# Fitting a three-helix minibinder to a HicB antitoxin

A protein surface that mixes oily side chains with charges and exposed backbone poses an awkward problem. A binder has to cover the nonpolar parts closely, yet any polar group it buries loses its water and needs a new partner. The target here, a type II toxin-antitoxin system HicB family antitoxin from Chloroflexota, offered just such a surface.

The target sequence, possibly a single domain of the protein: MELEDYLAVPYVLAFETVQLPDGRWVRRAEYPELPGCYADAESAVEALDRLEVEQVRYLQERLARGEPIPVPRPPLPGRALGAQRLAFARWLVKEGKLSEQLAES

The starting minibinder, 77 residues long: SKLTPEQRKLARKIVKEAIEEGQDIIRLLVKRRKKAREKGNKKREKKYSEQIDGVINGLIEIQSPKGFQSYANFLFQ

Co-folded model of the target and the binder:
Amino acid sequence: MELEDYLAVPYVLAFETVQLPDGRWVRRAEYPELPGCYADAESAVEALDRLEVEQVRYLQERLARGEPIPVPRPPLPGRALGAQRLAFARWLVKEGKLSEQLAES
Amino acid sequence: SKLTPEQRKLARKIVKEAIEEGQDIIRLLVKRRKKAREKGNKKREKKYSEQIDGVINGLIEIQSPKGFQSYANFLFQ
């Protein structure tokens, strides 16, 4: 598998809030199935953006060293979101966390 | 906890499926935001970032007892 194939693997995306030694709280975005692959930032969206860069670096480094990379699920190239059964998205709309219908585009 | 083994298994399945859906939504929004950024459409880029933040907050909330109960009530209304 090449870098592009690993980037298509649907690794579990996890978020947490971490307290720094200076007492400040930051947001962490991570792939728990890729040990040590995480990024911290003041906002969750920024942490996710940094994680995307970190994931590429992480995978490139392991590929260059010939180290094994976990593949917990097969790559999902171009898998589209189903329109009819978006229960979580509908709940997010009800909770005021999502303001636009994603299924109609 | 007070849940039976069967109830705990169902709860884990419900949360797992919600997390998978939420991650798919984030992947979609990230692609849309990247396209908006490439076109220089800062209004759409900001809108997609706000939507991503909302989904992320929902993913955190669904994993709390109160958020899970709210979601479960919504599913079985």

All structures and binding effects described here were computed rather than measured. Each design added one or more swaps to the running best, initially the starting sequence, and was compared with it.

## Helix 3 and the target's W91

The first design, G67->W, had lower predicted affinity. The binder's G67 sat in helix 3, just grazing target W91, and with tryptophan there the complex could not be modelled reliably. The largest side chain may simply not have fitted where the smallest had been.

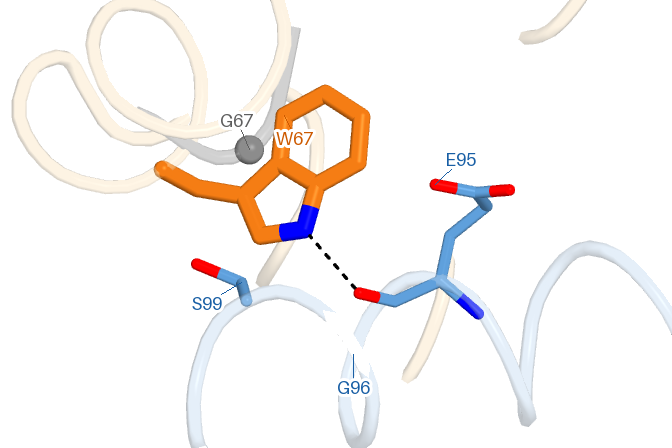
G67->W near target E95, G96 and S99, with the old side chain in gray, the new one in orange and target residues in blue. Here and below, any dashes link polar atoms that lie close in one sampled model; the text goes by what most predictions agree on, which may be fewer bonds.

One turn along, Y71->R also lowered predicted affinity. The tyrosine had rested against target A87, F88 and W91, while the arginine variant found no dependable placement. A flexible, charged chain was probably a poor substitute for a ring on this nonpolar patch.

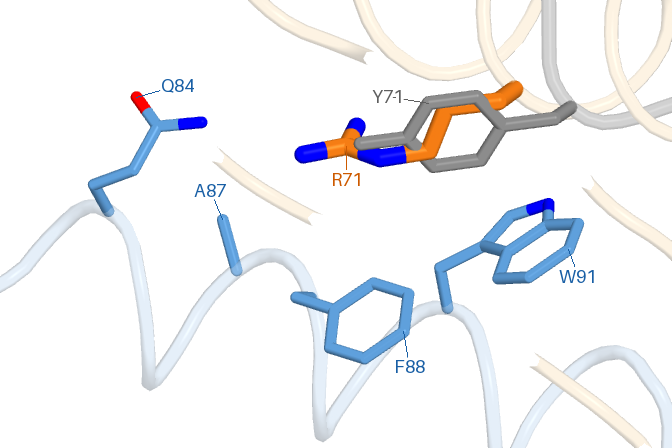
Y71->R beside target Q84, A87, F88 and W91.

Predicted affinity fell with I25->H/S70->Y/Y71->M. Besides removing the ring at position 71, this design replaced S70, which had hydrogen-bonded to target W91, and put a more polar residue where helix 1 had met target A89 and L102. No trustworthy complex emerged, and the effects of the swaps could not be separated.

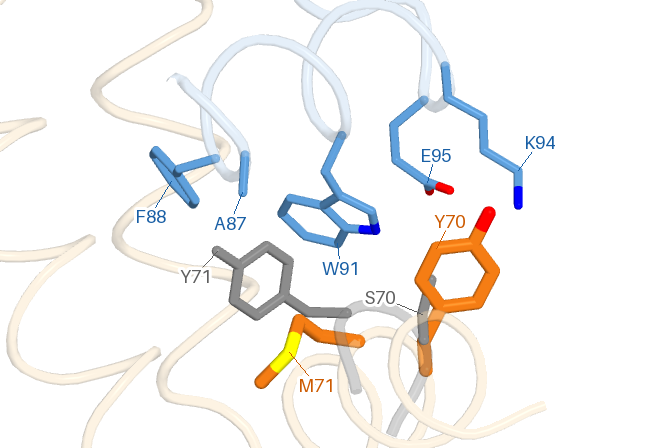
S70->Y/Y71->M laid onto the earlier design's pose, with target A87, F88, W91, K94 and E95.

## Helix 1 and the target's exposed backbone

E21->Q/R33->M/Y71->K came out lower in predicted affinity. The binder's E21 had hydrogen-bonded to the backbone of target A87, F88 and A89, near the start of a helix, where free NH groups generally welcome an acceptor. Binder R33 had formed a salt bridge with target D49. Both binder charges disappeared along with the Y71 ring, and the resulting model was too uncertain to show which loss mattered.

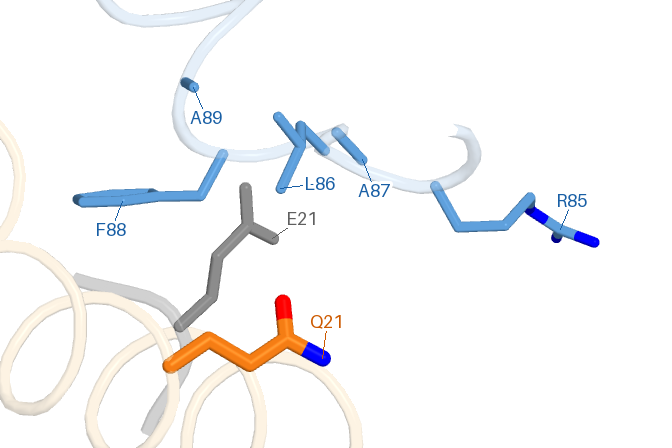
E21->Q laid onto the earlier design's pose, beside target R85 through A89.

The next design, I25->T/R33->M/G54->I, likewise reduced predicted affinity. Threonine offered less nonpolar surface to target A89 and L102, and methionine could not keep the salt bridge to target D49. In helix 2, isoleucine added bulk where glycine had skimmed target L92 and K97. Any of these could have contributed, and the binder had no clear bound position.

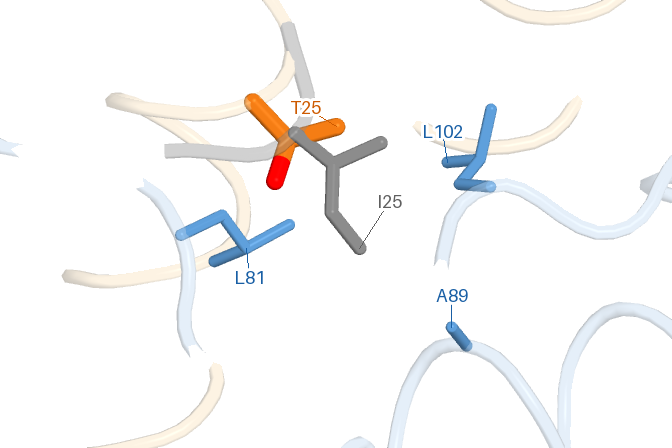
I25->T laid onto the earlier design's pose, with target L81, A89 and L102.

With A18->L/E20->L/Q23->N, predicted affinity was far higher. L18 leaned on target F88, as alanine had. E20 had lacked a steady partner, and its replacement only brushed target R79. The shorter amide of N23 kept the hydrogen bond to the backbone of target L13 but no longer touched target V12.

Nearby contacts shifted too. Binder I14, I26 and R27 picked up target Q84, F15 and L13, respectively, while binder E21 lost its contacts with target L86 and F88. The shorter amide may have let helix 1 settle differently, or removing a charge may have helped, but no swap could be credited alone. All three were carried forward as the running best.

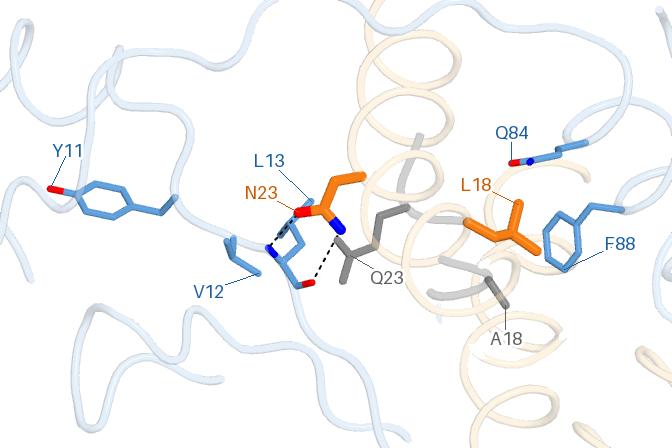
Q23->N and A18->L with target Y11, V12, L13, Q84 and F88.

## The face around the target's L13 and F15

In helix 2, I52->L/D53->R/I60->Y gave far lower predicted affinity. Binder I52 and D53 had both lain against target V45, and D53 had also hydrogen-bonded to the backbone of target A44 and V45. Binder I60 had nestled against target F15, E16 and R27. The variant could not be placed with confidence. Reversing the charge at 53 and crowding position 60 were both plausible causes.

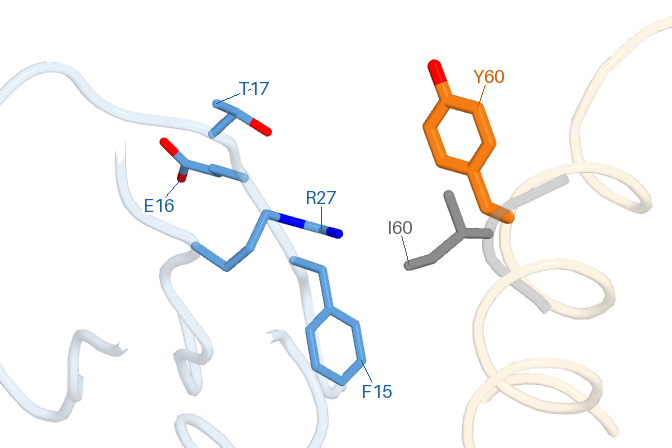
I60->Y among target F15, E16, T17 and R27.

The single swap N57->F cut predicted affinity sharply. The asparagine had made a hydrogen bond to the target's R27 and touched its K97. Phenylalanine could not make that bond, and its ring may have been too large for the space, although there was no reliable structure to confirm this.

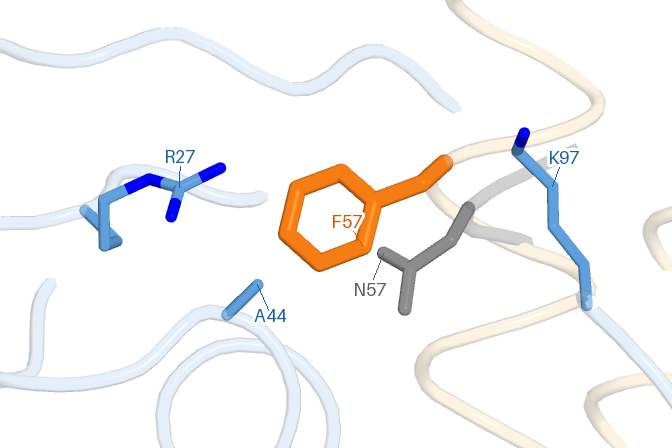
N57->F near target R27, A44 and K97.

Swapping the binder's own arginine in helix 1, R27->L, lowered predicted affinity. The long side chain had lain along target P10 and L13 and hydrogen-bonded to the backbone of target Y11. Leucine made no lasting contact, apparently lacking both the reach and the polar tip. Elsewhere, binder D24 moved its salt bridge from target R79 to R85 and binder V55 met target L92, without making up the loss.

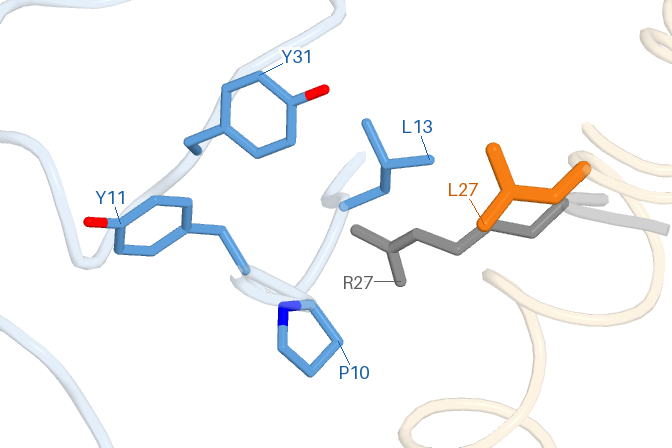
Binder R27->L beside target P10, Y11, L13 and Y31.

Predicted affinity was much lower for L18->F/R27->L/I56->W. This design repeated the arginine loss and added large rings at two occupied sites, one facing target F88 and the other where I56 had fitted against target F15, A44 and L48. No convincing complex remained. Since the drop exceeded that of R27->L alone, crowding by one or both rings seemed likely.

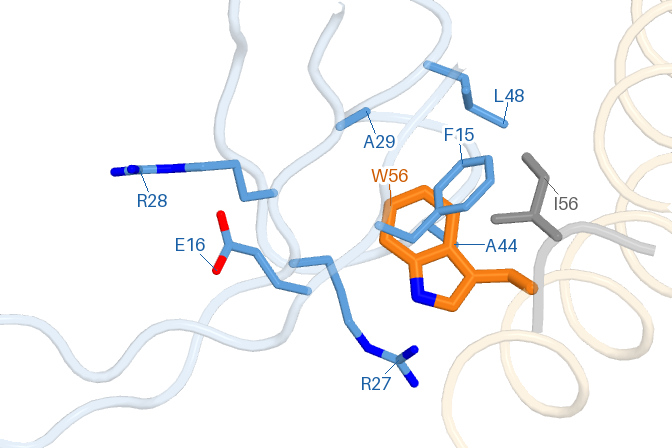
I56->W with target residues including F15, A44 and L48.

## Helix 1 beside the target's F88 and L102

L18->A, a return to the starting residue, raised predicted affinity. Alanine still touched target F88, and binder E21 regained its packing and backbone hydrogen bond with that residue while also meeting target R85. In exchange, binder I14, D24 and R27 let go of target Q84, R79 and L13, respectively. The smaller side chain probably left E21 more room to settle.

This design became the running best, retaining E20->L/Q23->N. It also showed that the earlier gain had come from one or both of those swaps, despite the leucine at 18.

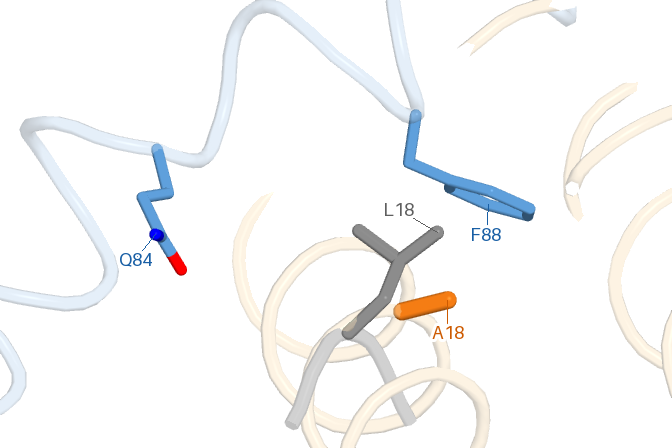
L18->A next to target Q84 and F88.

On its own, E21->Q left predicted affinity about the same. Glutamate had hydrogen-bonded to the backbone of target L86, F88 and A89, whereas glutamine used that of A87 and F88 and still lay against F88. A neutral acceptor thus appeared able to do the job. The running best kept E21.

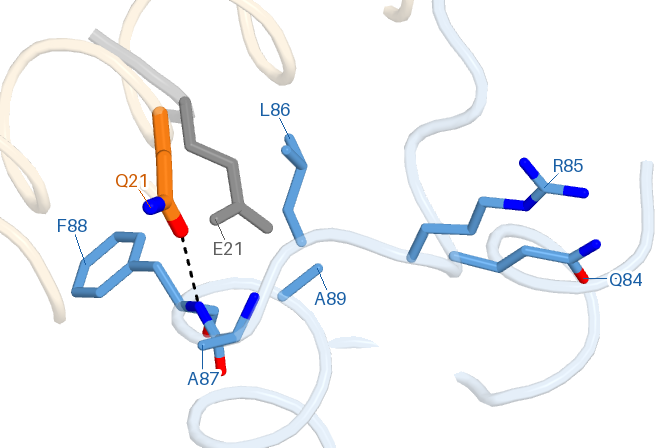
E21->Q alongside target Q84 through A89.

A large fall in predicted affinity followed L28->F/I52->F/F74->M, which altered every helix. Binder L28 had only just reached target L102, I52 had sat against target V45, and F74 had covered target R90, W91 and K94. Added bulk at the first two sites or the lost ring at the third could have been responsible, but the modelled complex was too uncertain to say.

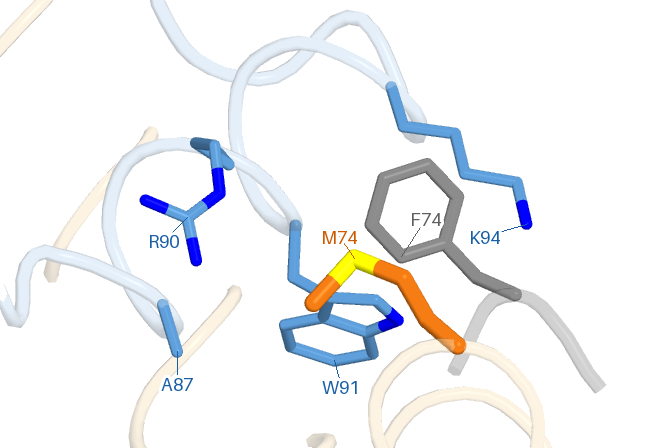
F74->M with target A87, R90, W91 and K94.

L28->S made little difference to predicted affinity and was not kept. Serine gave up leucine's glancing contact with target L102, and binder E21 slipped away from target R85. That such a different side chain was tolerated suggested that position 28 lay at the margin of the interface.

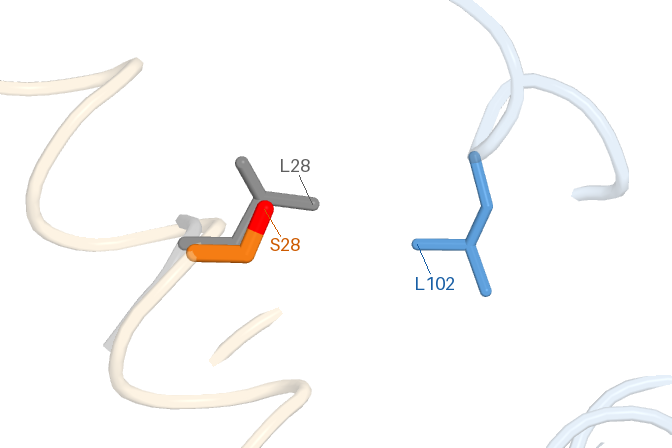
L28->S near target L102.

## The target's W91 helix and F15 face

Predicted affinity dropped with K39->E/Y71->F/F74->Y. Position 39 had no steady contact in either form, and Y74 kept the same target neighbours as F74. The clearest change was at 71, where tyrosine had touched target A87, F88 and W91 and hydrogen-bonded to the F88 backbone. Phenylalanine retained only target W91, which binder I62 now also reached. This pointed toward the missing hydroxyl, though that swap was not tested alone.

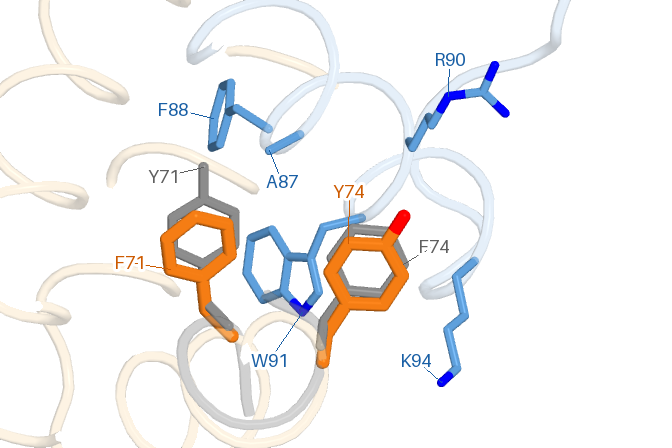
F74->Y and Y71->F against target A87, F88, R90, W91 and K94.

After I56->V in helix 2, predicted affinity was essentially unchanged. Valine, one carbon smaller, still met target F15 and A44. Around it, binder R33 replaced D53 against target V45, binder K34 formed a salt bridge with target E52, and binder N57 touched target K97. The site seemed to accept either branched side chain, and isoleucine stayed.

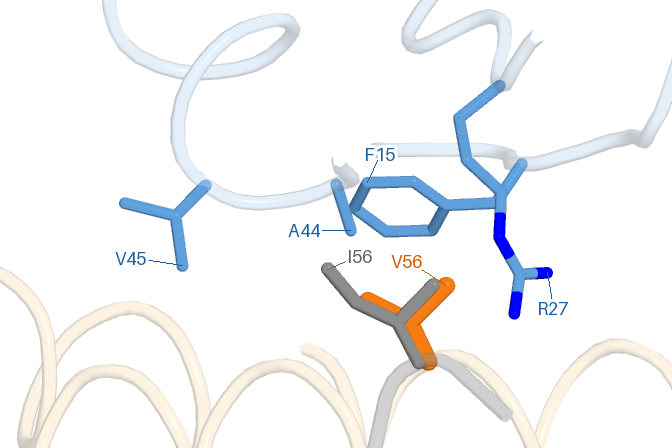
I56->V among target F15, R27, A44 and V45.

Y71->K, this time alone, sent predicted affinity far lower. Lysine touched target W91 and hydrogen-bonded to the backbone of target A87, but lost tyrosine's packing against A87 and F88 and its bond to the F88 backbone. In helix 1, I25 parted from target A89 and R32 from the backbone of target L102, although binder I62 gained target W91. A thin, charged chain apparently could not fill the ring's place.

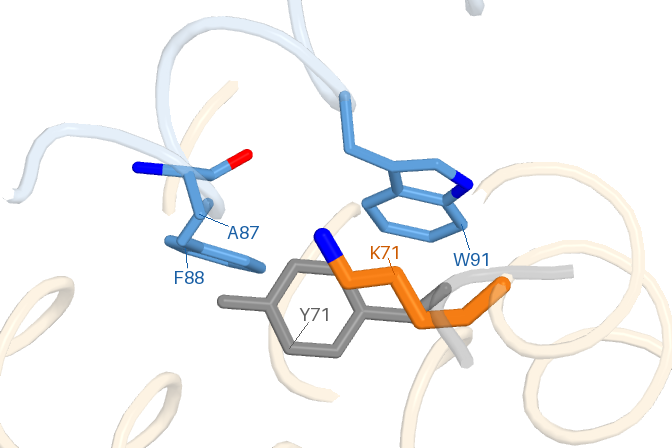
Y71->K beside target A87, F88 and W91.

The charge reversal E21->K also produced much lower predicted affinity. Lysine lay against target Q84 and R85 and made none of glutamate's backbone hydrogen bonds. New contacts from binder N57 and I62 to target K97 and W91 did not compensate. Together with the glutamine result, this suggested a need for an acceptor, which lysine's ammonium group could not provide.

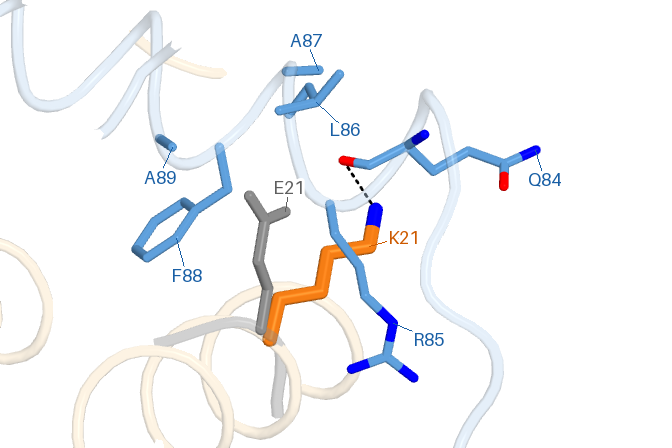
E21->K alongside target Q84 through A89.

Predicted affinity held roughly level with K47->R/I56->V/N57->V. Position 47 lost its hydrogen bond to target Q101, V56 stayed against target F15 and A44, and position 57 traded its hydrogen bond to target R27 for contact with target K97. Among other shifts, binder E61 moved away from target W91 and the like-charged E95. Gains may have offset losses, but the tolerance of valine at 57 hinted that phenylalanine's problem there had been size. These swaps were not carried forward.

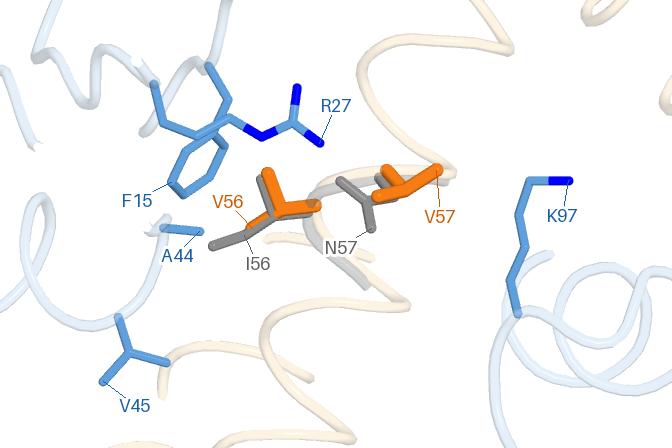
I56->V/N57->V with target F15, R27, A44, V45 and K97.

## The interface as a whole

The best design overall was the one produced by L18->A. It differed from the start only by E20->L/Q23->N, had far higher predicted affinity, and formed a confidently modelled interface.

Its sequence: SKLTPEQRKLARKIVKEAILEGNDIIRLLVKRRKKAREKGNKKREKKYSEQIDGVINGLIEIQSPKGFQSYANFLFQ

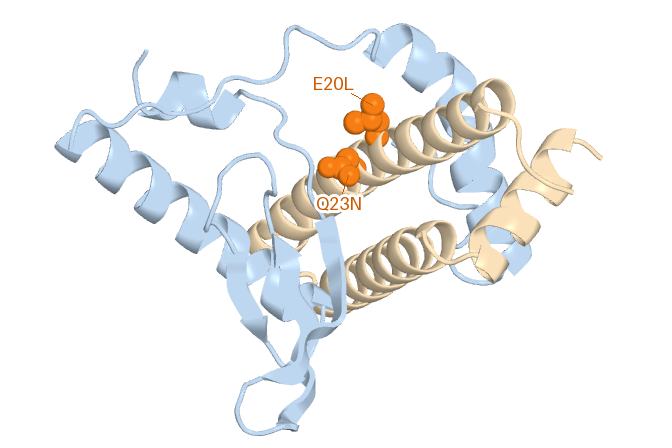
The whole final complex, with the target in pale blue, the binder in pale orange and side chains that differ from the start as orange spheres.

The predictions favored a binder that paired polar side chains with this target's exposed backbone. That meant an acceptor, glutamate or glutamine, at position 21 for the helix start around target F88, and arginine at 27 to reach target Y11. They also favored asparagine at 23, bonded to target L13, together with leucine at 20, a pair whose effects were never separated.

On the nonpolar surfaces, they preferred a small alanine at 18 beside target F88 and tyrosine at 71 across target A87, F88 and W91. Either isoleucine or valine served at 56 against target F15 and A44. Binder I25, I52, I60 and F74 supplied further packing, and R33 a salt bridge to target D49, although these were changed only in combination with other swaps.

The predictions argued against lysine at 21, a positive charge at 71, leucine at 27 and large rings at 57 or 67. Every design that introduced an aromatic ring at a new position had lower predicted affinity, so the favored route was to keep the existing rings, use compact side chains in the close spaces and preserve the hydrogen bonds to the target's backbone.